Mutating a minibinder against a GIT1 C-terminal domain protein

The target is ARF GTPase-activating protein GIT1 C-terminal domain-containing protein, from Agaricomycetes incertae sedis.

Target sequence: MTNGSKSDSSATSEGPDEAWAELKAQTEAIVYAIQSVLSGVRSPTPSPTLNENLTQIMTIVSSIVAVCKDNFPPGAQTQGEEILCELGEHANKLSEVQAQTEVSKEARQVIAKSSFAVANAMKGLIKL

Starting binder sequence: MEEEEEEIDEIEVEIVLIELLIFMLKEALKSGSSKEAKKAKIKMYSKKAKNIIKKLEEKGNNSKAVEKLEKELKKLYKELKKEEKN

Predicted complex (target, then binder):
């Protein structure tokens, strides 16, 4: 049995520590983007800011997926991959709603539900 | 029921956002950043979390989840003040 071969990587590792630092930065960014999106869907007249904030969420999700997918702890790889799939799925739903020229009542519901799912998935990621 | 569902989703998102802000507070307390950078981030995250909690309470949402998060936020803010004075 070979134990302890991985113990030193956390002290000098740039990969997992850099991924963790980026995840923290993206967590801050996505909190603000989600708040802006929710404010935008409460208005009867959607603004250009709504579209920009939806794009921002999708960009942040793409960055998180790229940063995290190869940097999960060994015990968390399966759970982490499931969370990244959830993030991608709900980013796609936001992209589909963004393509609409009018923000319908149904589109507002999708935005709220998918924003929740993205935020909830982020909560799962930071707890790994 | 659908109208209630839409309001519930907004409340649930805001609760998760408070949880993420509390995470950012915890990370800022642990960081090796300068004292001034720590203080600025913690002040910003705390203010934002308090505003969300106040908004939820003004809507009459005083659920156990909101109360738990408010207590956790106050505990972390006390830890910050204790660390600064140390």
């Amino acid at each position: 049995m070979t134990n302890g071969s991985k113990s030193d990587s956390s002290a000098t590792s740039e990969g997992p520590d850099e991924a963790w630092a980026e995840l923290k930065a993206q967590t801050e960014a996505i909190v603000y983007a989600i708040q802006s999106v929710l404010s935008g869907v409460r208005s009867p007249t959607p603004s250009p800011t709504l579209n920009e904030n939806l794009t921002q969420i999708m960009t942040i999700v793409s960055s998180i997926v790229a940063v995290c997918k190869d940097n999960f702890p060994p015990g968390a790889q399966t759970q982490g991959e499931e969370i990244l799939c959830e993030l991608g799925e709900h980013a796609n739903k936001l992209s589909e709603v963004q393509a609409q020229t009018e923000v319908s009542k149904e589109a507002r519901q999708v935005i709220a539900k998918s924003s929740f799912a993205v935020a909830n998935a982020m909560k799962g990621l930071i707890k790994l | 029921m659908e109208e209630e569902e839409e309001e519930i989703d907004e409340i649930e998102v805001e609760i998760v956002l408070i949880e993420l802000l509390i995470f950012m507070l915890k990370e800022a307390l642990k960081s090796g950043s300068s004292k001034e950078a720590k203080k600025a981030k913690i002040k910003m995250y705390s203010k934002k979390a308090k505003n969300i909690i106040k908004k939820l309470e003004e809507k009459g949402n005083n659920s156990k989840a909101v109360e738990k998060l408010e207590k956790e936020l106050k505990k972390l803010y006390k830890e910050l003040k204790k660390e600064e004075k140390n």

Nothing here was measured; every structure and outcome is a computational prediction.

When E19D, F23Y, M44L and Y45F are introduced into the binder, the complex is predicted to be weaker. In the starting design, Glu19 forms a salt bridge with target Lys123, Phe23 rests against target Trp20, Lys24 and Ile126, Tyr45 hydrogen-bonds to target Glu28, and Met44 is peripheral. Phenylalanine cannot make that hydrogen bond, but the variant cannot be placed reliably on the target, so the cause stays open. The starting design is kept.

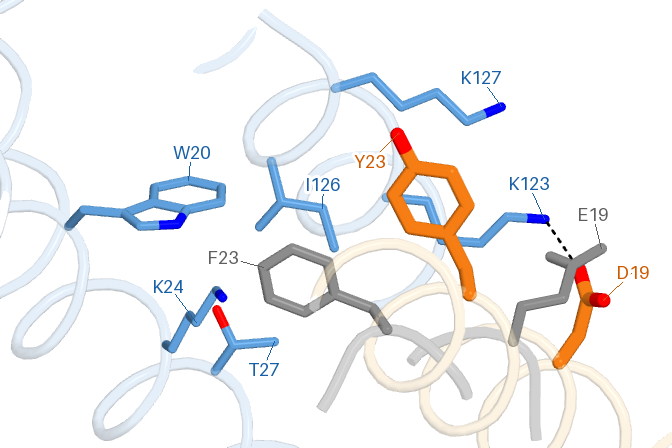
F23Y and E19D, with old side chains gray, new ones orange, and target residues including Trp20, Lys123 and Ile126 blue. Here and below, any dashes link polar atoms that lie close in one sampled model; the text goes by what most predictions agree on, which may be fewer bonds.

Once E19D is paired with K48R, the binder is expected to hold the target more loosely. The shorter Asp19 still reaches target Lys123. Arg48, on the binder's second helix, stays against target Tyr32 but lacks the lysine's hydrogen bond to target Gln35. These small differences do not establish which mutation is responsible, and both are dropped.

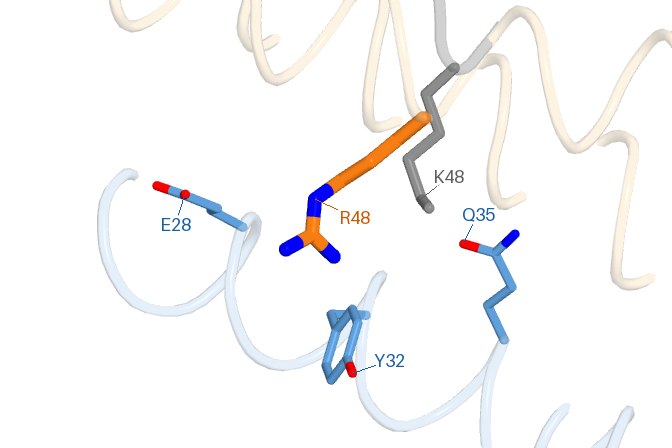
K48R beside target Glu28, Tyr32 and Gln35.

Carrying F23Y, K48N, I52E and K59T, the modelled complex appears less stable than the starting one. Tyr23 retains only Ile126 of its target partners, and Asn48 bonds to target Gln35 but leaves Tyr32. Glu52 remains marginal, while Thr59 removes a positive charge near target Arg42. The cost cannot be assigned to any one mutation, and none is kept.

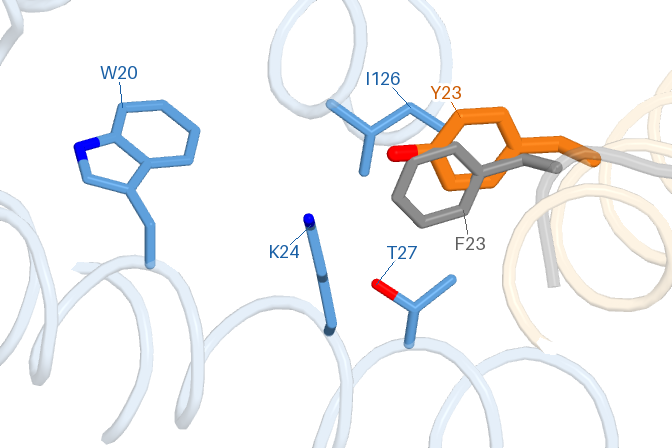
F23Y among target Trp20, Lys24, Thr27 and Ile126.

With E6A, E12N, E19M and E27Q, predicted affinity is severely compromised. Binder Glu19 and Glu27 normally pair with target Lys123 and Lys24, Glu12 lies against target Phe116, and Glu6 grazes target Gln109. The variant has no dependable bound arrangement to inspect, but removing so much negative charge opposite a lysine-rich surface may be the trouble. The starting design stands.

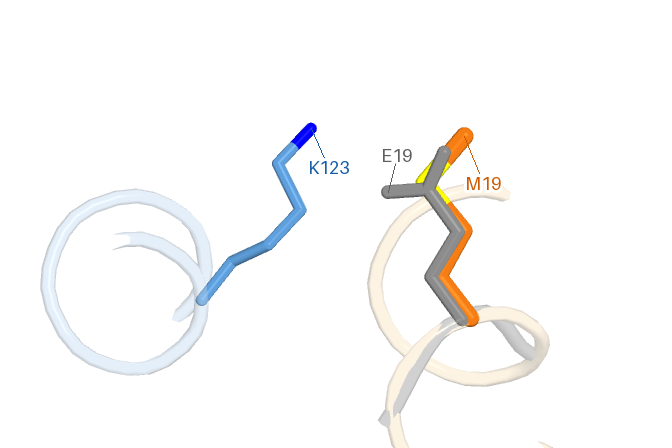
E19M near target Lys123, with the variant superimposed on the earlier design's pose.

Once E6F and E10W are made, the computed interaction is essentially preserved. Phe6 reaches target Val41, Arg108, Gln109 and Ala112, and Trp10 trades a salt bridge to target Arg42 for packing against Leu38, Arg42 and Ala112. Further along, however, binder Val13 loses target Leu38, and binder Leu17 loses target Val31 and Ile34. The gains and losses may cancel, and the pair is not retained.

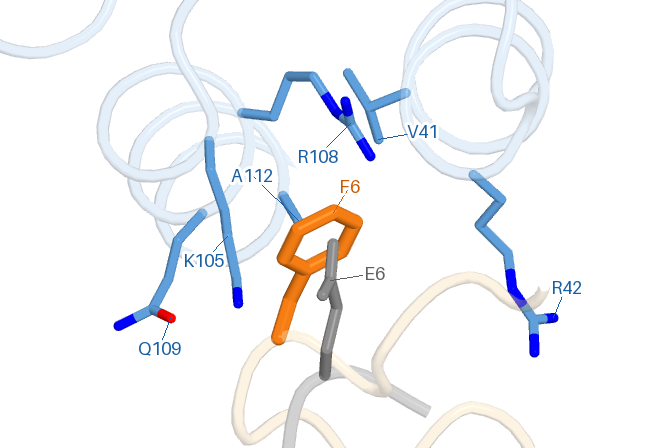
E6F near target Val41, Arg108, Gln109 and Ala112.

Predicted binding after E6M and V16A is worse than that of the starting design. Met6 finds target Arg108, but where Val16 sits against target Phe116 and Ala119, alanine hardly reaches even Ala119. Lost hydrophobic packing in the middle of the binder's first helix is the likelier cause, though it is not tested alone. Both mutations are discarded.

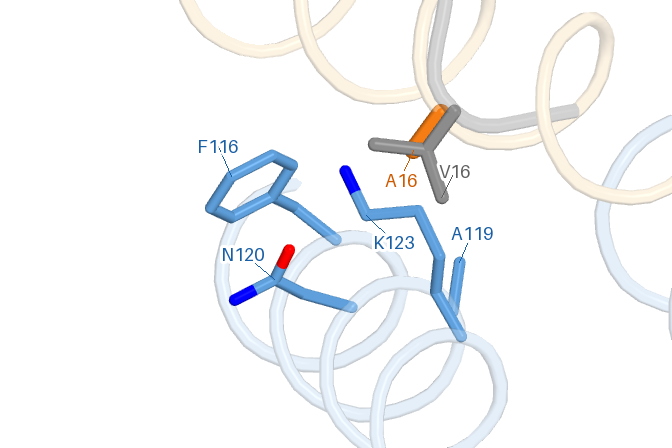
V16A opposite target Phe116, Ala119, Asn120 and Lys123.

When E10I is introduced, the complex is predicted to be tighter. Isoleucine gives up the salt bridge to target Arg42, yet still lies along that side chain and now meets target Leu38 too. Meanwhile, binder Glu7 takes over the pairing with Arg42, so the binder seems to gain hydrophobic contact without leaving the charge unanswered. This becomes the best design so far.

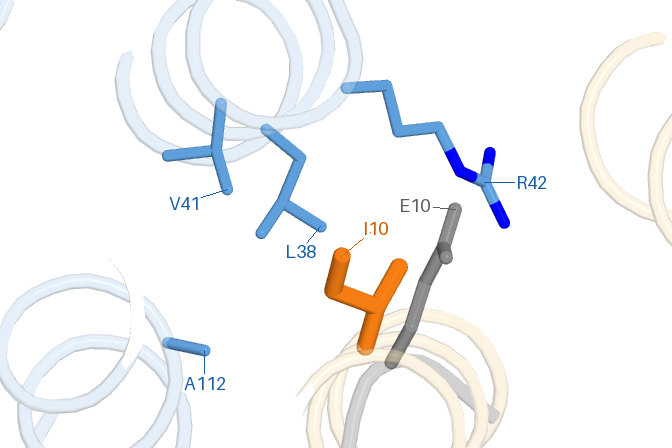
E10I with target Leu38, Val41, Arg42 and Ala112.

Once I10L and E19P are added to that design, the binder is expected to bind more loosely. Leu10 shifts from target Leu38 to Val41, and binder Glu7 loses its bridge to target Arg42. Pro19 touches target Lys123 but cannot pair with its charge, and, lacking a backbone amide hydrogen, may also disturb the helix. Either mutation could contribute, and Ile10 and Glu19 stay.

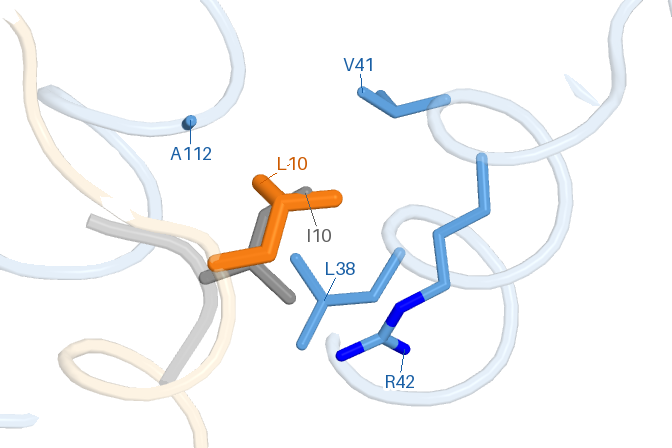
I10L with target Leu38, Val41, Arg42 and Ala112.

Carrying V16I, M44K, K48L and K59A, the modelled complex appears about as stable as the best design so far. Ile16 extends to target Asn120 and Lys123, Lys44 forms a salt bridge with target Glu28, and Ala59 removes a like charge near target Arg42. Leu48 lies against target Tyr32 and Gln35 without a hydrogen bond. Why the added contacts bring no net benefit is unclear, and the set is left behind.

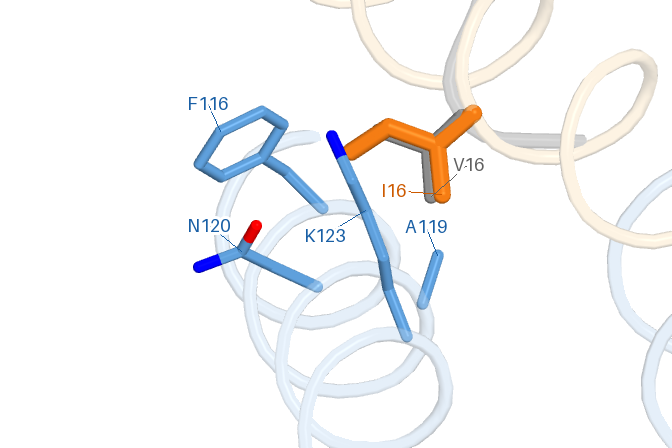
V16I opposite target Phe116, Ala119, Asn120 and Lys123.

With E6L and D9T, predicted affinity is improved. In the E10I design, Glu6 rests on target Val41; leucine keeps that contact and adds Arg108 and Gln109. Thr9 holds the aspartate's contact with target Lys113 and adds Ala112. This patch probably suits less polar partners because its long polar side chains also expose hydrocarbon stems. Both mutations are carried forward with E10I, their separate shares unknown.

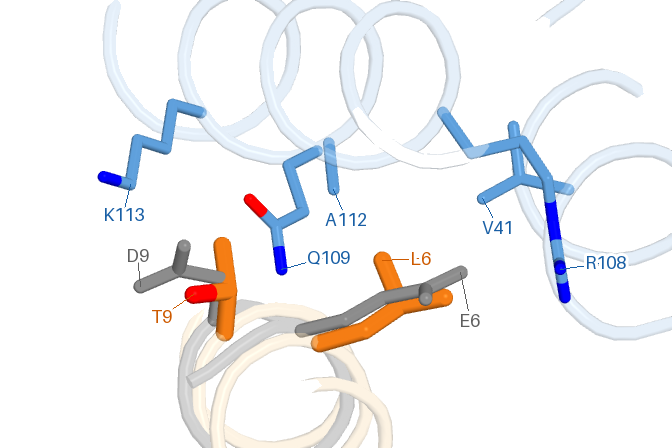
E6L and D9T against target Val41, Arg108, Gln109, Ala112 and Lys113.

Once E2S, V13A, E14N and K48E are made, the computed interaction is much as in the best design so far. Ser2 largely withdraws from target Lys105 and Gln109, and Asn14 forfeits a salt bridge to target Arg42. Ala13 still meets target Leu38 and Phe116, while Glu48 keeps the hydrogen bond to target Gln35 despite its reversed charge. The preserved packing may explain the tolerance. None is adopted here.

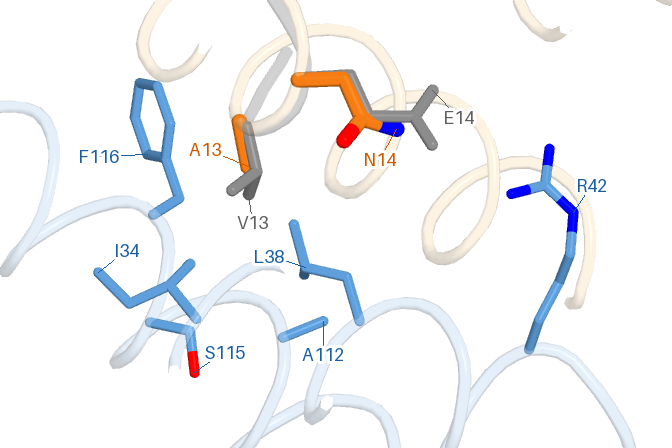
V13A and E14N near target Leu38, Arg42 and Phe116.

Predicted binding after E83F is on par with that of the best design so far. Position 83 is on the binder's third helix, where neither side chain makes lasting contact with the target, which presumably explains the indifference. Hydrogen bonds shift around target Gln109, without an evident link to the mutation. Glu83 stays.

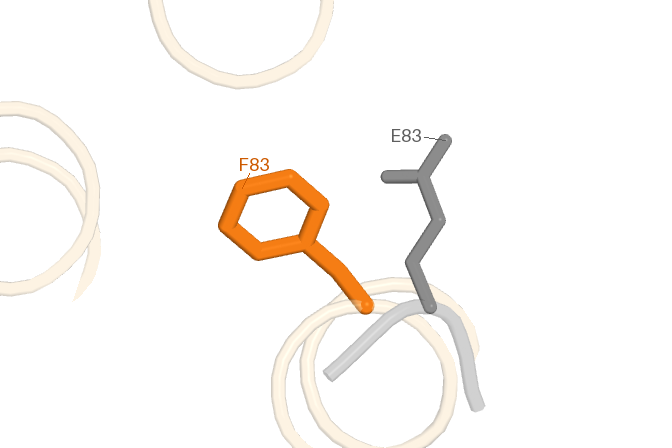
E83F, with no target residue near enough to show.

When M24L and K48L are introduced, the predicted strength of the complex is little different. Leu24 covers target Thr27 and Glu28, as methionine does. Leu48 remains against target Tyr32 and Gln35 while giving up the hydrogen bond, suggesting that this bond is worth little. The pair is not taken up.

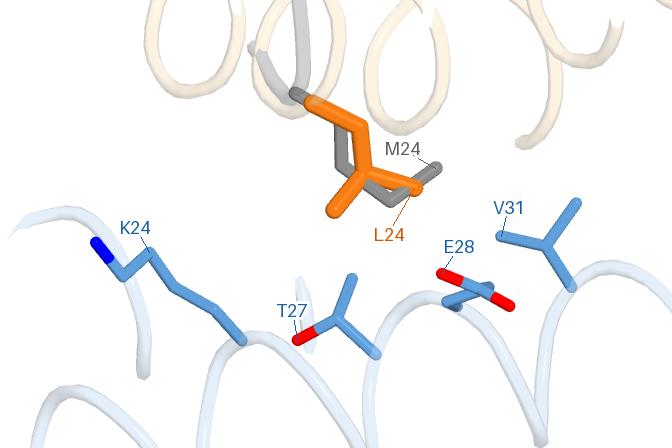
M24L facing target Lys24, Thr27, Glu28 and Val31.

Once K48H is in place, the binder is expected to hold the target much as before. Histidine keeps target Tyr32 but loses both the packing and the hydrogen bond with Gln35. As a lone mutation, it gives cleaner evidence that this link to Gln35 is dispensable, so its loss is a poor explanation for the earlier E19D and K48R result. Lys48 remains.

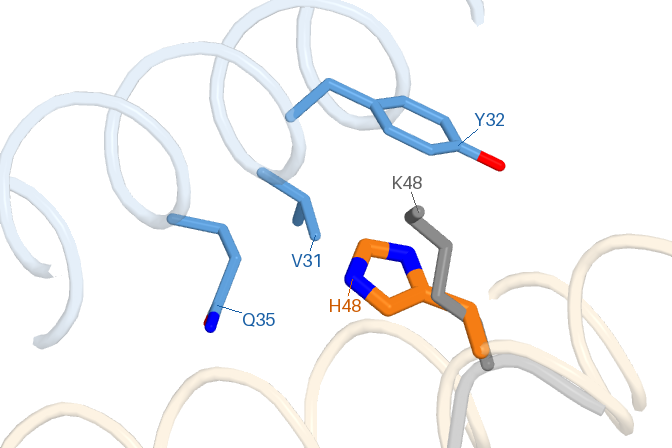
K48H beside target Val31, Tyr32 and Gln35.

Carrying E5Q and L20E, the modelled complex appears far less stable than the best design so far. Leu20 nestles among target Thr27, Val31, Met122 and Lys123, whereas glutamate engages only Lys123, hydrogen-bonding to its backbone. Putting a charge into this largely nonpolar hollow is probably the main penalty, although Gln5 also loses a salt bridge to target Lys113. Both are rejected.

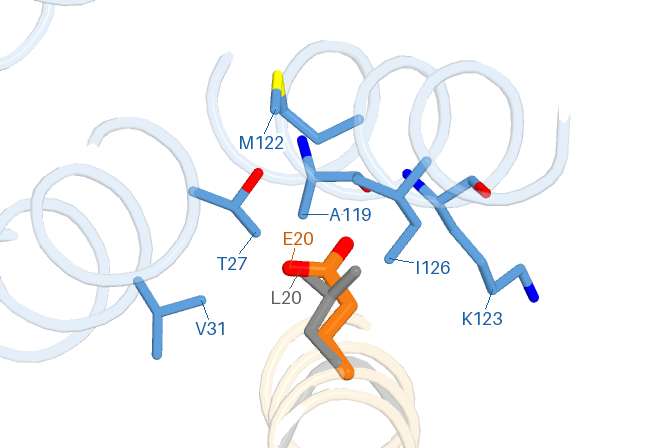
L20E among target Thr27, Val31, Met122 and Lys123.

With E2K, F23T, E27P and K59T, predicted affinity is essentially unaltered. Thr23 leaves target Trp20 and Lys24 for Lys123 and Lys127 while keeping Ile126, Pro27 loses the salt bridge to target Lys24, and neither Lys2 nor Thr59 holds a partner. New contacts, including binder Thr9 with target Gln109 and binder Ile10 with target Val41, may compensate, but hardly explain so much tolerance. The set is not kept.

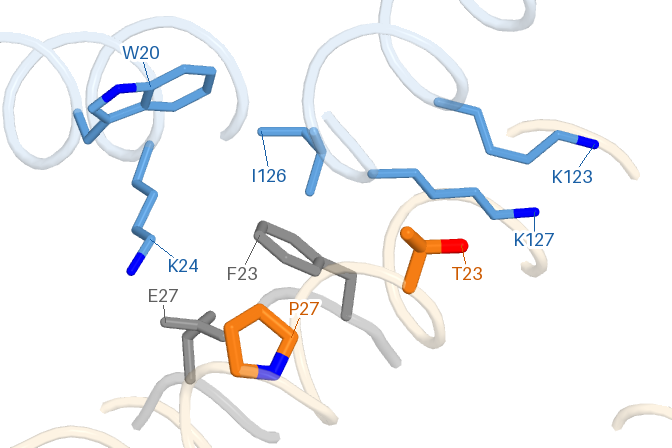
F23T and E27P near target Trp20, Lys24, Ile126 and Lys127.

Once E2S, V13A, M24L and S34P are made, the computed interaction is strengthened. Ser2 keeps a backbone hydrogen bond with target Gln109, Ala13 preserves the contacts with target Leu38 and Phe116, and Leu24 adds target Lys24 to Thr27 and Glu28. Binder Glu27 gains a hydrogen bond to target Trp20, and binder Ile52 settles against target Gln35. Pro34 has no steady target partner but may stiffen its loop. The other three mutations have each appeared in neutral combinations, so the gain could come from the proline or from this particular grouping. All four are kept.

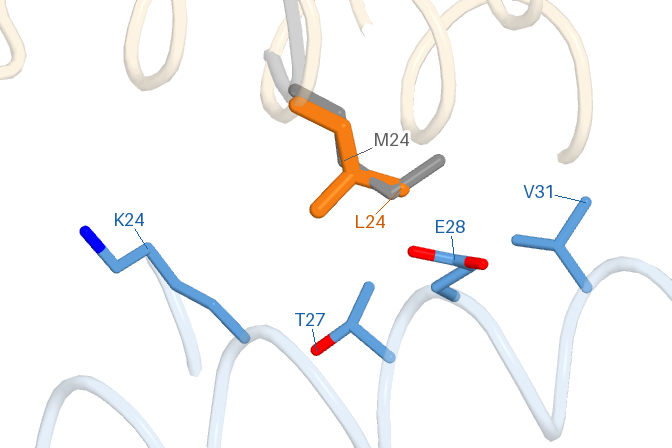
M24L alongside target Lys24, Thr27, Glu28 and Val31.

That design is the best overall, combining E2S, E6L, D9T, E10I, V13A, M24L and S34P, and it is predicted to bind far better than the start, with a confidently modelled interface.

Final binder sequence: MSEEELEITIIEAEIVLIELLIFLLKEALKSGSPKEAKKAKIKMYSKKAKNIIKKLEEKGNNSKAVEKLEKELKKLYKELKKEEKN

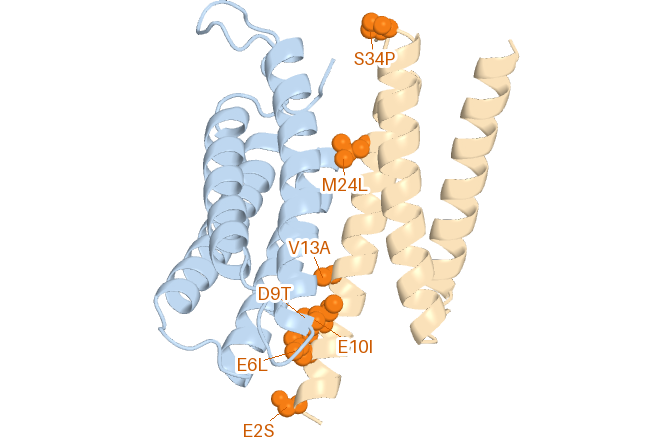
The whole final complex, with the target pale blue, the binder pale orange and side chains that differ from the start as orange spheres.

The predictions favor a binder that lays one long, mostly nonpolar helical face across the target's helices. At its centre, binder Val16 meets target Phe116 and Ala119, Leu17 meets target Val31, Ile34 and Gln35, and Leu20 sits between target Val31 and Met122. Toward the binder's N-terminus, the preference is for less polar residues over acids: isoleucine at 10 against target Leu38 and Arg42, the only gain traced to a single mutation, and leucine at 6 with threonine at 9 against the target stretch from Arg108 to Lys113. Alanine suffices at 13, and leucine fits at 24.

Around this strip, the favored design keeps acids opposite the target's basic residues: Glu3 with Arg108, Glu7 and Glu14 with Arg42, Glu19 with Lys123, and Glu27 with Lys24. The binder's second helix adds Tyr45, bonded to target Glu28, and a fairly permissive position 48 against target Tyr32.

The predictions argue against a charge at binder position 20, a smaller side chain at 16, and stripping several flanking acids at once; every design that replaces Glu19 also fares worse. These warnings all come from combined mutations and remain inferences. Large aromatics at 6 and 10 bring no net predicted gain, so the better choice there is a moderately sized hydrophobic side chain that leaves the rest of the helix seated.